Q: The target is a cold-shock protein from Microvirga: MTQKFQVGQTVLPAHSRGANPGTYVIVQVLPETSHERQYRIKSLSSASEGVVGETQIKARETEPSLR

The starting binder is an antibody Fv: VH: QVQLVQSGAEVKKPGASVKVSCKASGYTFTNYTMNWMRQAPGQGLEWMGWISTSKDKATYADKFQGRVTFTLDTSISTAYMELSRLRSDDTAVYYCARGMDFEEAVALNKWGQGTLVTVSS VL: DVVMTQSPLSLPVTLGQPASISCRSSQSVADSDGVTYLHWYLQKPGQSPQLLIYLLFVREWGVPDRFSGSGSGTDFTLKISRVEAEDVGVYYCMQYFDYPLTFGQGTKLEIK

Co-folded model of the target and the binder:
Amino acid sequence: MTQKFQVGQTVLPAHSRGANPGTYVIVQVLPETSHERQYRIKSLSSASEGVVGETQIKARETEPSLR
Amino acid sequence: QVQLVQSGAEVKKPGASVKVSCKASGYTFTNYTMNWMRQAPGQGLEWMGWISTSKDKATYADKFQGRVTFTLDTSISTAYMELSRLRSDDTAVYYCARGMDFEEAVALNKWGQGTLVTVSS
Amino acid sequence: DVVMTQSPLSLPVTLGQPASISCRSSQSVADSDGVTYLHWYLQKPGQSPQLLIYLLFVREWGVPDRFSGSGSGTDFTLKISRVEAEDVGVYYCMQYFDYPLTFGQGTKLEIK
Repeated sequence: MTQKFQVGQTVLPAHSRGANPGTYVIVQVLPETSHERQYRIKSLSSASEGVVGETQIKARETEPSLR
Repeated sequence: QVQLVQSGAEVKKPGASVKVSCKASGYTFTNYTMNWMRQAPGQGLEWMGWISTSKDKATYADKFQGRVTFTLDTSISTAYMELSRLRSDDTAVYYCARGMDFEEAVALNKWGQGTLVTVSS
Repeated sequence: DVVMTQSPLSLPVTLGQPASISCRSSQSVADSDGVTYLHWYLQKPGQSPQLLIYLLFVREWGVPDRFSGSGSGTDFTLKISRVEAEDVGVYYCMQYFDYPLTFGQGTKLEIK
């Protein structure tokens, strides 16, 4: 099975239109359901965790100012 | 089981080169970066640089630029670090470590067992 | 270079008591989204380092919840709520905000 994201990768909500959608990190890759692969994610602002499907998140692009 | 297994200890004379290997197993080698650190006896950790295993492209800490080369053999899931023009203050334990992020070294979540390199005059 | 300064350098602790290790960076290690590139490692005697906490407060898989990370800006803390014998070793903070990646000088935790 091909997984799109891996543990430690930072992600954003898919289809965010807000100026501050919140950043999450993948903390666990979960077994694929009949729908799609799922992930446990952790909010980097609140530390809350949740489970999301692969289509609910997208990769976060690294900002140049970090380097 | 994710493992990083490094080559054995080396004794070198000043002016020589050393090449340390780091063989990965238990994961998809090209999905993670490979980082190199060293630790002089009784001292802290020093980052030497990293290599993108998917792009085969290295970034070196400025201190080591011109003396260190990182290479890969993806067919055997192995990374190499070669340090040239050795001097006595290069005596250290050298570590490889896997970075967690696809596109950047973030956290180093698996470390090799270390390779002692002794440079004696 | 971003200088990482740890305190204390030596930390004797009684079994079962809390421990707190400070790490300070010479500049901010957070990006514009507020992601803090601050990680903690433990090097047990005779072993290679192991990751404890990444991105300020996220525990690595298998790390007990008695370990926690916190901080902001340039001031960071690793806490152990109840020290156990297996926690002995040298603790390092590390930043991954700017090249070269840099470690603190280490805090040696010992049971007294």

A: All structures and binding outcomes here are computed predictions, not measurements.

Q: With each chain numbered sequentially, does VH M100->N + VH V106->A + VL F57->S help or hurt?

A: It hurts predicted binding. In the starting design, our reference, VH M100 lies against target V7 and G8 and makes a backbone hydrogen bond to target Q6. VL F57 covers target K42, L44 and A47, while VH V106 has no stable contact. The variant cannot be placed reliably. Losing hydrophobic surface is a plausible cause, but no single change can be blamed.

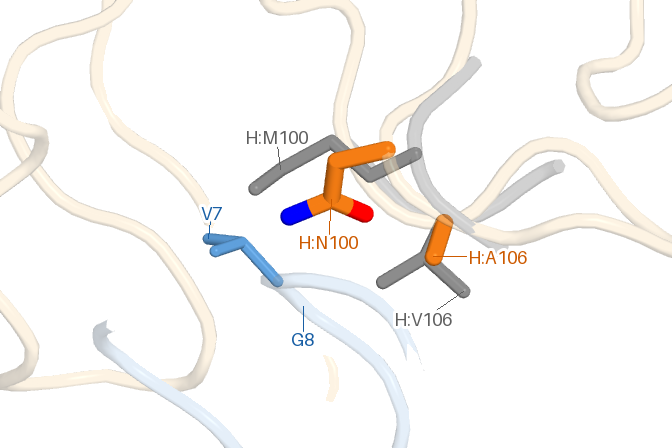
VH M100->N + VH V106->A overlaid on the reference pose near target V7 and G8, with old side chains gray, new ones orange and target residues blue. These views use one predicted model apiece and draw its polar contacts as dashes; the text counts only contacts that most of the models share.

Q: I'm thinking about VH M100->T + VL L55->V + VL Y99->E. Worth it?

A: Probably not; binding is predicted to fall. In the reference, VL L55 rests on target V25 and L44, and VL Y99 on target R67. Shorter side chains at VH 100 and VL 55 may not reach their partners. Glutamate could in principle pair with the arginine, but there is no dependable pose to show it.

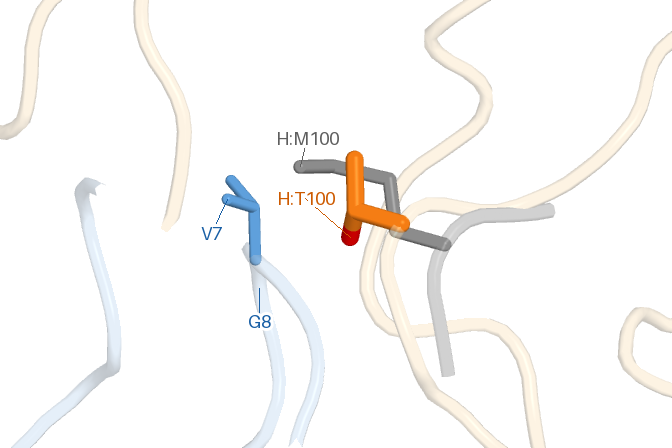
VH M100->T superimposed on the reference pose, beside target V7 and G8.

Q: Does VL V58->L retain, exceed or fall short of the reference's binding?

A: It falls short in the prediction. VL V58, in CDR-L2, sits against target V25 and K42. Leucine is also hydrophobic but longer and differently branched, so shape may matter here. Its own contacts are unknown because the variant's position is uncertain.

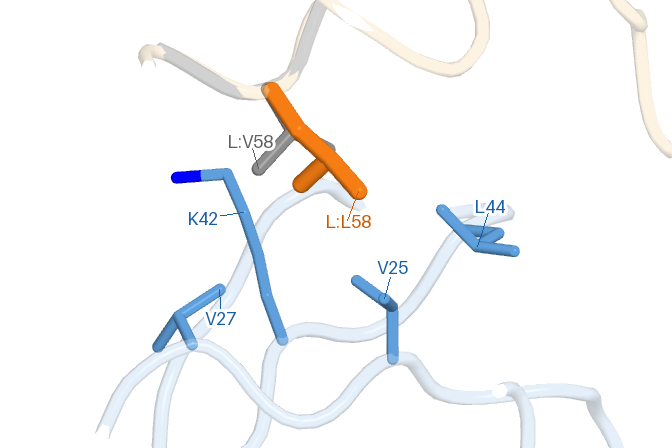
VL V58->L overlaid on the reference pose, with target V25, V27, K42 and L44.

Q: Does VH M100->Q + VL D33->E + VL V35->E help or hurt?

A: It is predicted to hurt, and no clear binding arrangement emerges. In the reference, VL D33 forms a salt bridge with target R60, and VL V35 nestles against target T23 and L44. Putting a charge beside that leucine could be costly, though lengthening the acid or replacing the methionine may also contribute.

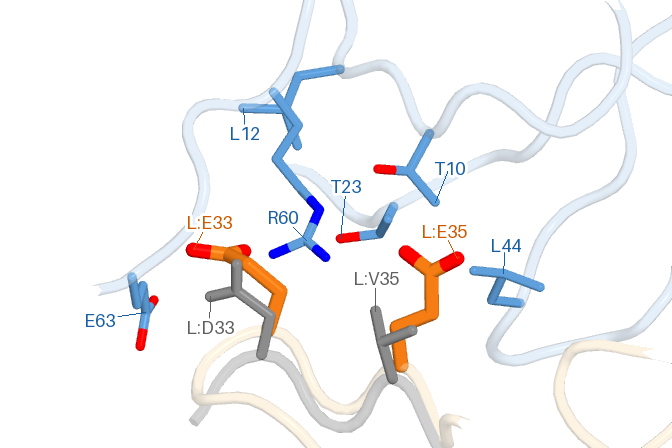
VL V35->E + VL D33->E set on the reference pose, near target T23, L44, R60 and E63.

Q: Is VL F57->W worth making?

A: Probably not; weaker binding is expected. Tryptophan keeps the aromatic character, yet the complex is no longer modelled with confidence. The patch formed by target K42, L44 and A47 may suit phenylalanine's smaller ring better.

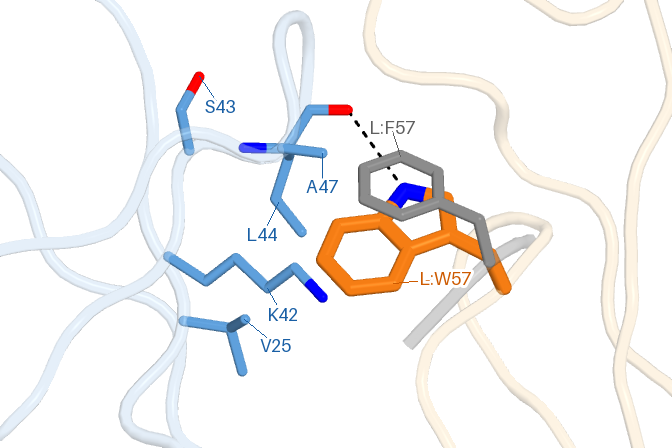
VL F57->W with target V25, K42, S43, L44 and A47.

Q: Does VL Y99->L match the reference, beat it or fall short?

A: Its predicted binding falls short. VL Y99, in CDR-L3, lies against target R67. Aromatic rings often pair well with arginine's flat, charged end, which leucine cannot imitate. That remains an inference, since the variant has no trustworthy pose.

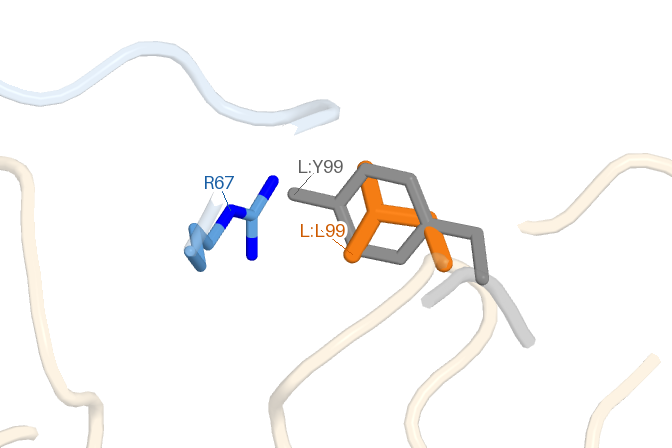
VL Y99->L beside target R67.

Q: What about VL D31->Y + VL V58->D + VL D98->W: help or hurt?

A: It hurts, by the prediction. The step removes the acid that pairs VL D31 with target R60 and puts a charge where VL V58 meets target V25 and K42. VL D98 only grazes target L66 and R67 in the reference. The new contacts are unresolved, and the effects cannot be separated.

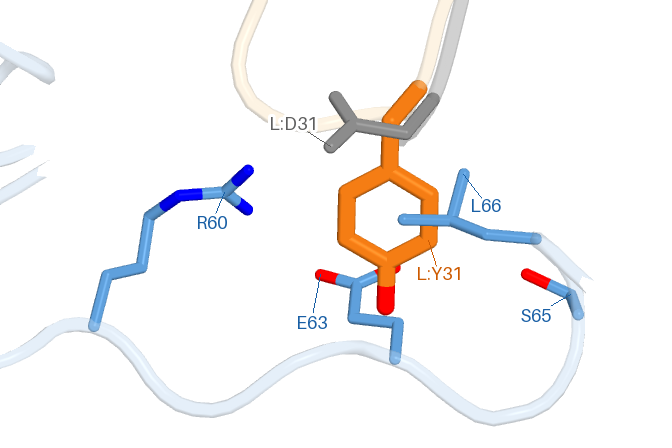
VL D31->Y overlaid on the reference pose, with target R60, E63, S65 and L66.

Q: Would VH D101->N be worthwhile?

A: Probably, yes. A gain in binding is predicted. In CDR-H3, the aspartate hardly reaches target Q6, whereas asparagine settles against it. Neighboring VH F102 gains a backbone hydrogen bond to the same glutamine, although VL V58 loses its packing against target V25. A neutral amide seems to suit this loop better than an acid of similar size. This variant becomes the reference.

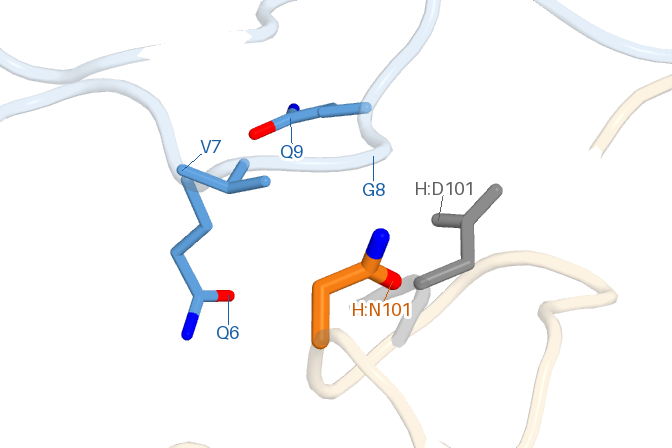
VH D101->N with target Q6, V7, G8 and Q9.

Q: Does VH F102->I + VL Y37->L + VL Y96->A retain, exceed or fall short of that binding?

A: It is predicted to fall short. VH 102 loses its packing and backbone hydrogen bond with target Q6, and leucine at VL 37 cannot keep the tyrosine's hydrogen bond to target R60. VL L37 and VL A96 merely brush target R67, though VL Y96 has no stable contact to lose. VH Y32 gains packing against target Q6, apparently too little to offset the missing bonds.

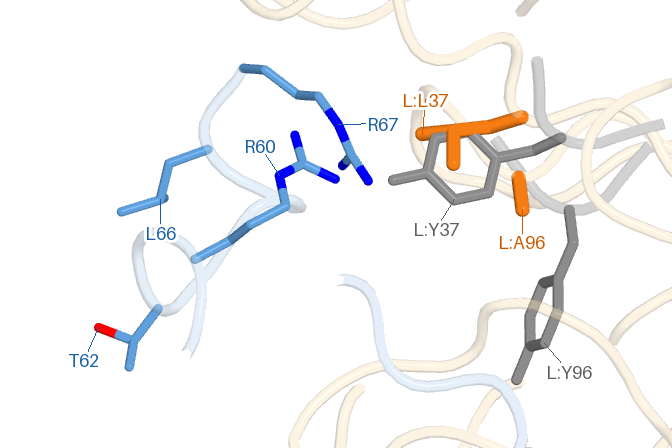
VL Y37->L + VL Y96->A with target R60, T62, L66 and R67.

Q: Does VH F102->R help or hurt?

A: It helps predicted binding. Arginine keeps the backbone hydrogen bond to target Q6 and gives up the ring's packing there, so these contacts do not explain the gain. A flexible polar side chain may simply suit the surroundings. The reference now carries VH N101 and VH R102.

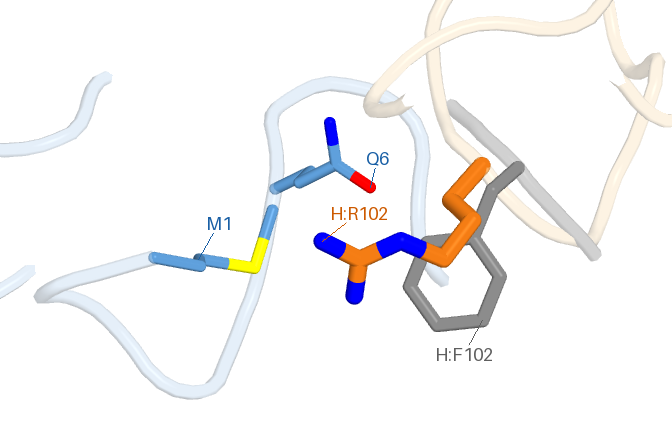
VH F102->R with target M1 and Q6.

Q: I'm considering VL D98->Y. Worth it?

A: Not for binding; essentially no difference is expected. The aspartate only skims target S65, and tyrosine finds no lasting contact, which fits a position at the rim of the interface. The reference keeps VL D98.

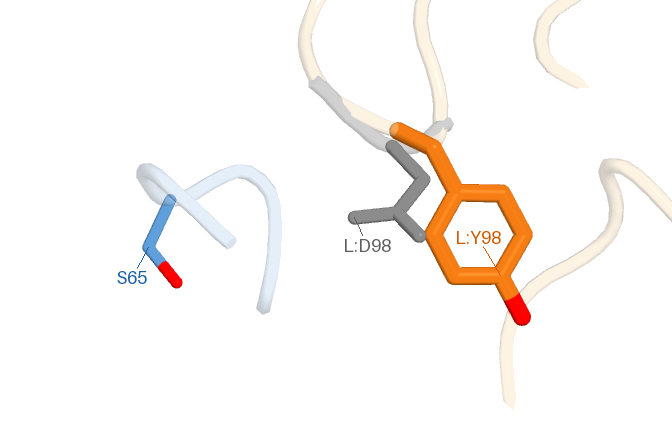
VL D98->Y near target S65.

Q: How does VH N31->R compare with the reference?

A: It retains about the same predicted binding. VH N31, in CDR-H1, leans on target M1 and makes a backbone hydrogen bond to target Q6. Arginine preserves that bond and shifts the packing onto the glutamine, seemingly an even trade. The change is not carried forward.

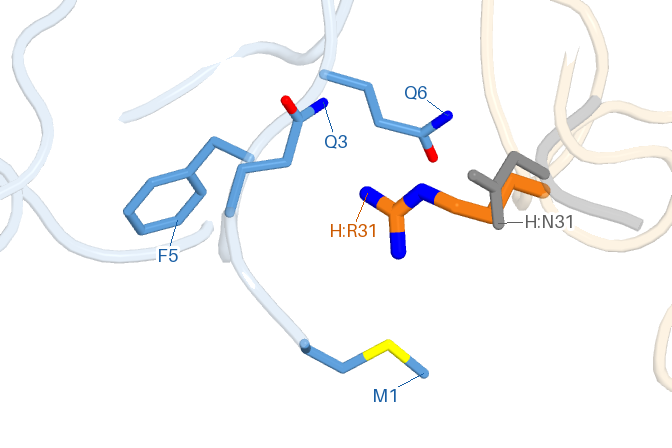
VH N31->R with target M1, Q3, F5 and Q6.

Q: Does VH N101->F help or hurt?

A: It hurts badly in the prediction. In the current reference, VH N101 both rests against target Q6 and hydrogen bonds to the backbone of target V7. Phenylalanine lies against target Q6 and Q9, but its ring cannot make that bond. This suggests that a well-placed polar group matters more here than bulk.

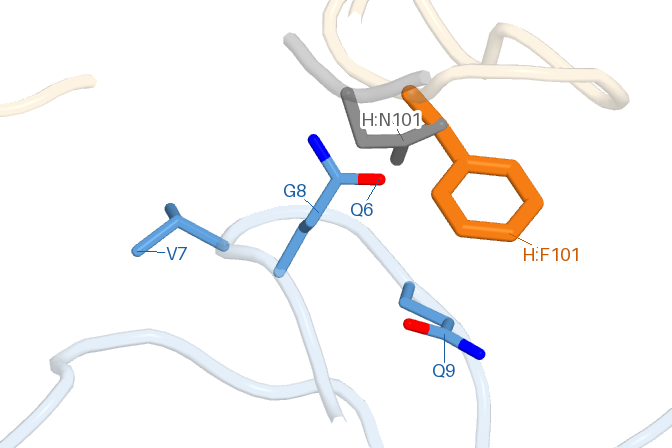
VH N101->F with target Q6, V7, G8 and Q9.

Q: Is there a case for VH V106->Y?

A: Probably not; binding is expected to drop. Valine scarcely meets target G8, while tyrosine presses against it and hydrogen bonds to its backbone. VL Y99 also picks up target L66. However, VH N101 loses its bond to the backbone of target V7, so the larger residue may disturb something more valuable than it adds.

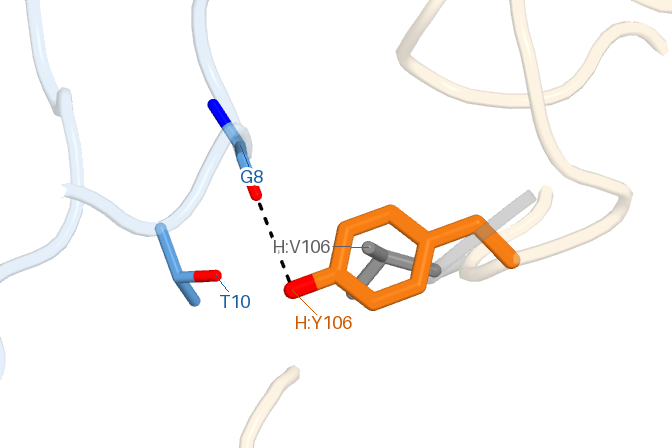
VH V106->Y beside target G8 and T10.

Q: Does VH N31->V retain, exceed or fall short of the reference's binding?

A: It falls short, as modelled. Valine sits against target Q6 but loses both the backbone hydrogen bond to it and the contact with target M1. Arginine also gives up that methionine contact, with no predicted cost, so the hydrogen bond is the likelier explanation. Valine's branching close to the main chain may shift the loop.

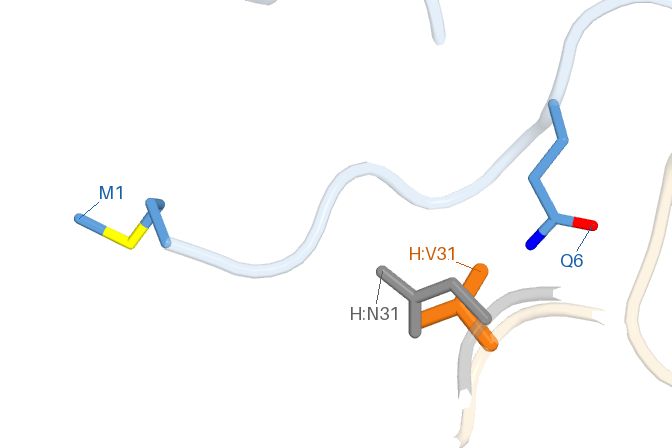
VH N31->V with target M1 and Q6.

Q: And VL Y54->L, does that help or hurt?

A: It hurts predicted binding severely, leaving no reliable pose. VL Y54 is a framework residue with only glancing contacts to target V7, G8, V25, I26 and V27, which hardly explain so large a loss. Its ring may fill space between those stretches of the target or support the nearby binder loops.

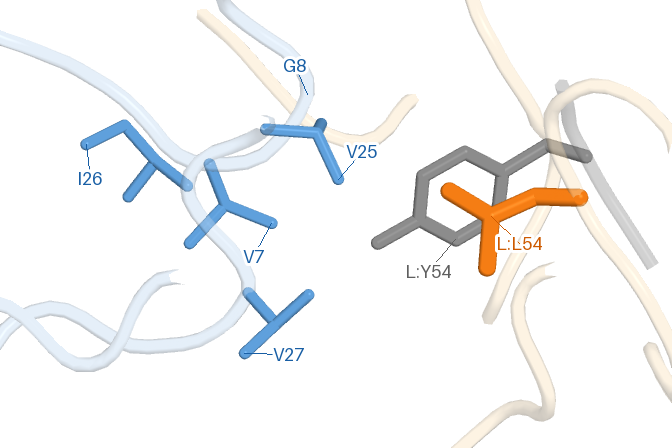
VL Y54->L with target V7, G8, V25, I26 and V27.

Q: Is VH M100->N + VH N101->V + VL F57->S worth trying?

A: Probably not; a steep fall in binding is predicted. VH 100 no longer fits closely against target G8. Valine at VH 101 meets target Q9 but loses the packing with target Q6 and the bond to target V7. Serine at VL 57 leaves target L44 and A47 and only just reaches target K42. New packing, of VL Y54 against target G8 and VL V58 against target V25, does not appear to compensate.

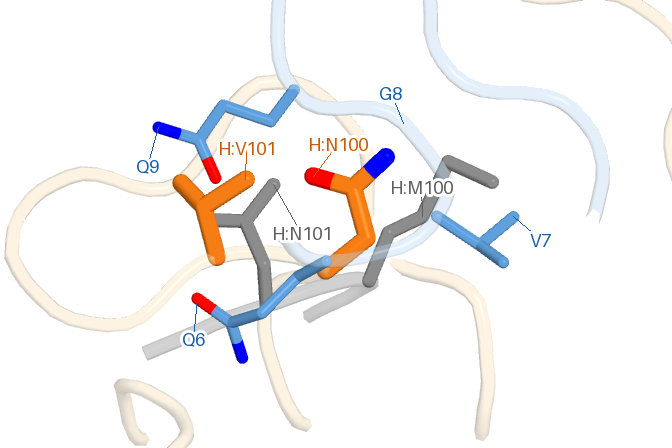
VH N101->V + VH M100->N with target Q6, V7, G8 and Q9.

Q: Does VH A105->R + VL Y96->N + VL D98->Y retain, exceed or fall short of the reference's binding?

A: It exceeds it in the prediction and becomes the reference. Where VH A105 has no stable contact, arginine hydrogen bonds to the backbone of target E63. VL 98 goes from skimming target S65 to resting on target L66, and VH E104 gains a hydrogen bond to target S65. VL 96 has no steady partner before or after. Since VL D98->Y alone makes no difference, the gain seems to need at least one of its companions.

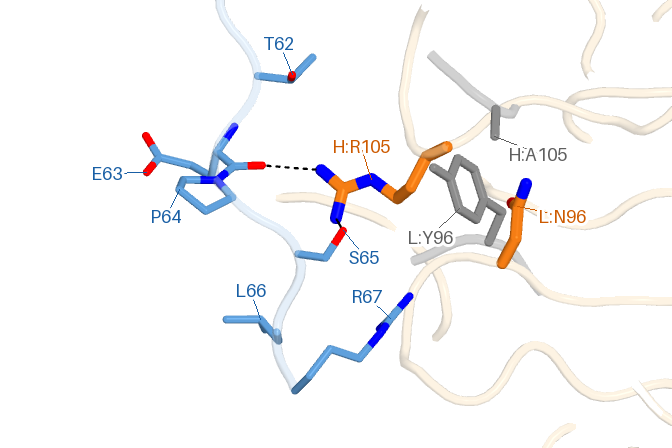
VH A105->R + VL Y96->N with target residues T62 through R67.

Q: Which design ranks best overall?

A: The one with VH D101->N + VH F102->R + VH A105->R + VL Y96->N + VL D98->Y. It is predicted to bind far better than the start, and its interface is modelled with confidence.

Its sequence is: VH: QVQLVQSGAEVKKPGASVKVSCKASGYTFTNYTMNWMRQAPGQGLEWMGWISTSKDKATYADKFQGRVTFTLDTSISTAYMELSRLRSDDTAVYYCARGMNREERVALNKWGQGTLVTVSS VL: DVVMTQSPLSLPVTLGQPASISCRSSQSVADSDGVTYLHWYLQKPGQSPQLLIYLLFVREWGVPDRFSGSGSGTDFTLKISRVEAEDVGVYYCMQNFYYPLTFGQGTKLEIK

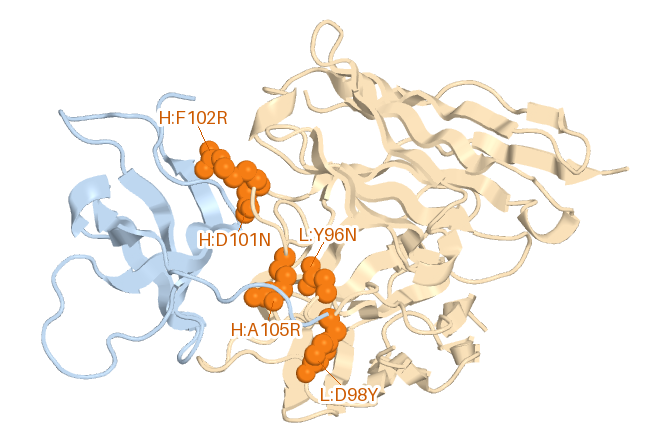
The whole final complex, with the target pale blue, the binder pale orange and side chains that differ from the start as orange spheres.

Q: So what does this target want from a binder?

A: Around target Q6, V7 and G8, the predictions favor well-placed hydrogen bonds: a small neutral amide at VH 101, arginine at VH 102, and asparagine or arginine at VH 31 to keep its backbone bond. VH M100 supplies packing alongside them.

Across target T23, V25, K42, L44 and A47, they favor the existing hydrophobic set of VL V35, L55, F57 and V58, with VL Y54 nearby. The evidence for VL V35, VL L55 and VH M100 is less direct, since they change only in combinations.

At the target's C-terminal end, the favored design meets target R60 with the acids VL D31 and D33 and the hydroxyl of VL Y37. The aromatics VL F97, Y98 and Y99 cover target S65 through R67, while the long polar side chains of VH E104 and R105 bond to target S65 and E63.

The predictions argue against enlarging VL 57 or 58, swapping tyrosine for leucine at VL 54 or 99, and placing valine at VH 31 or a hydrophobic residue at VH 101. They also disfavor tyrosine at VH 106, whose added contacts come with the loss of the bond to the backbone of target V7.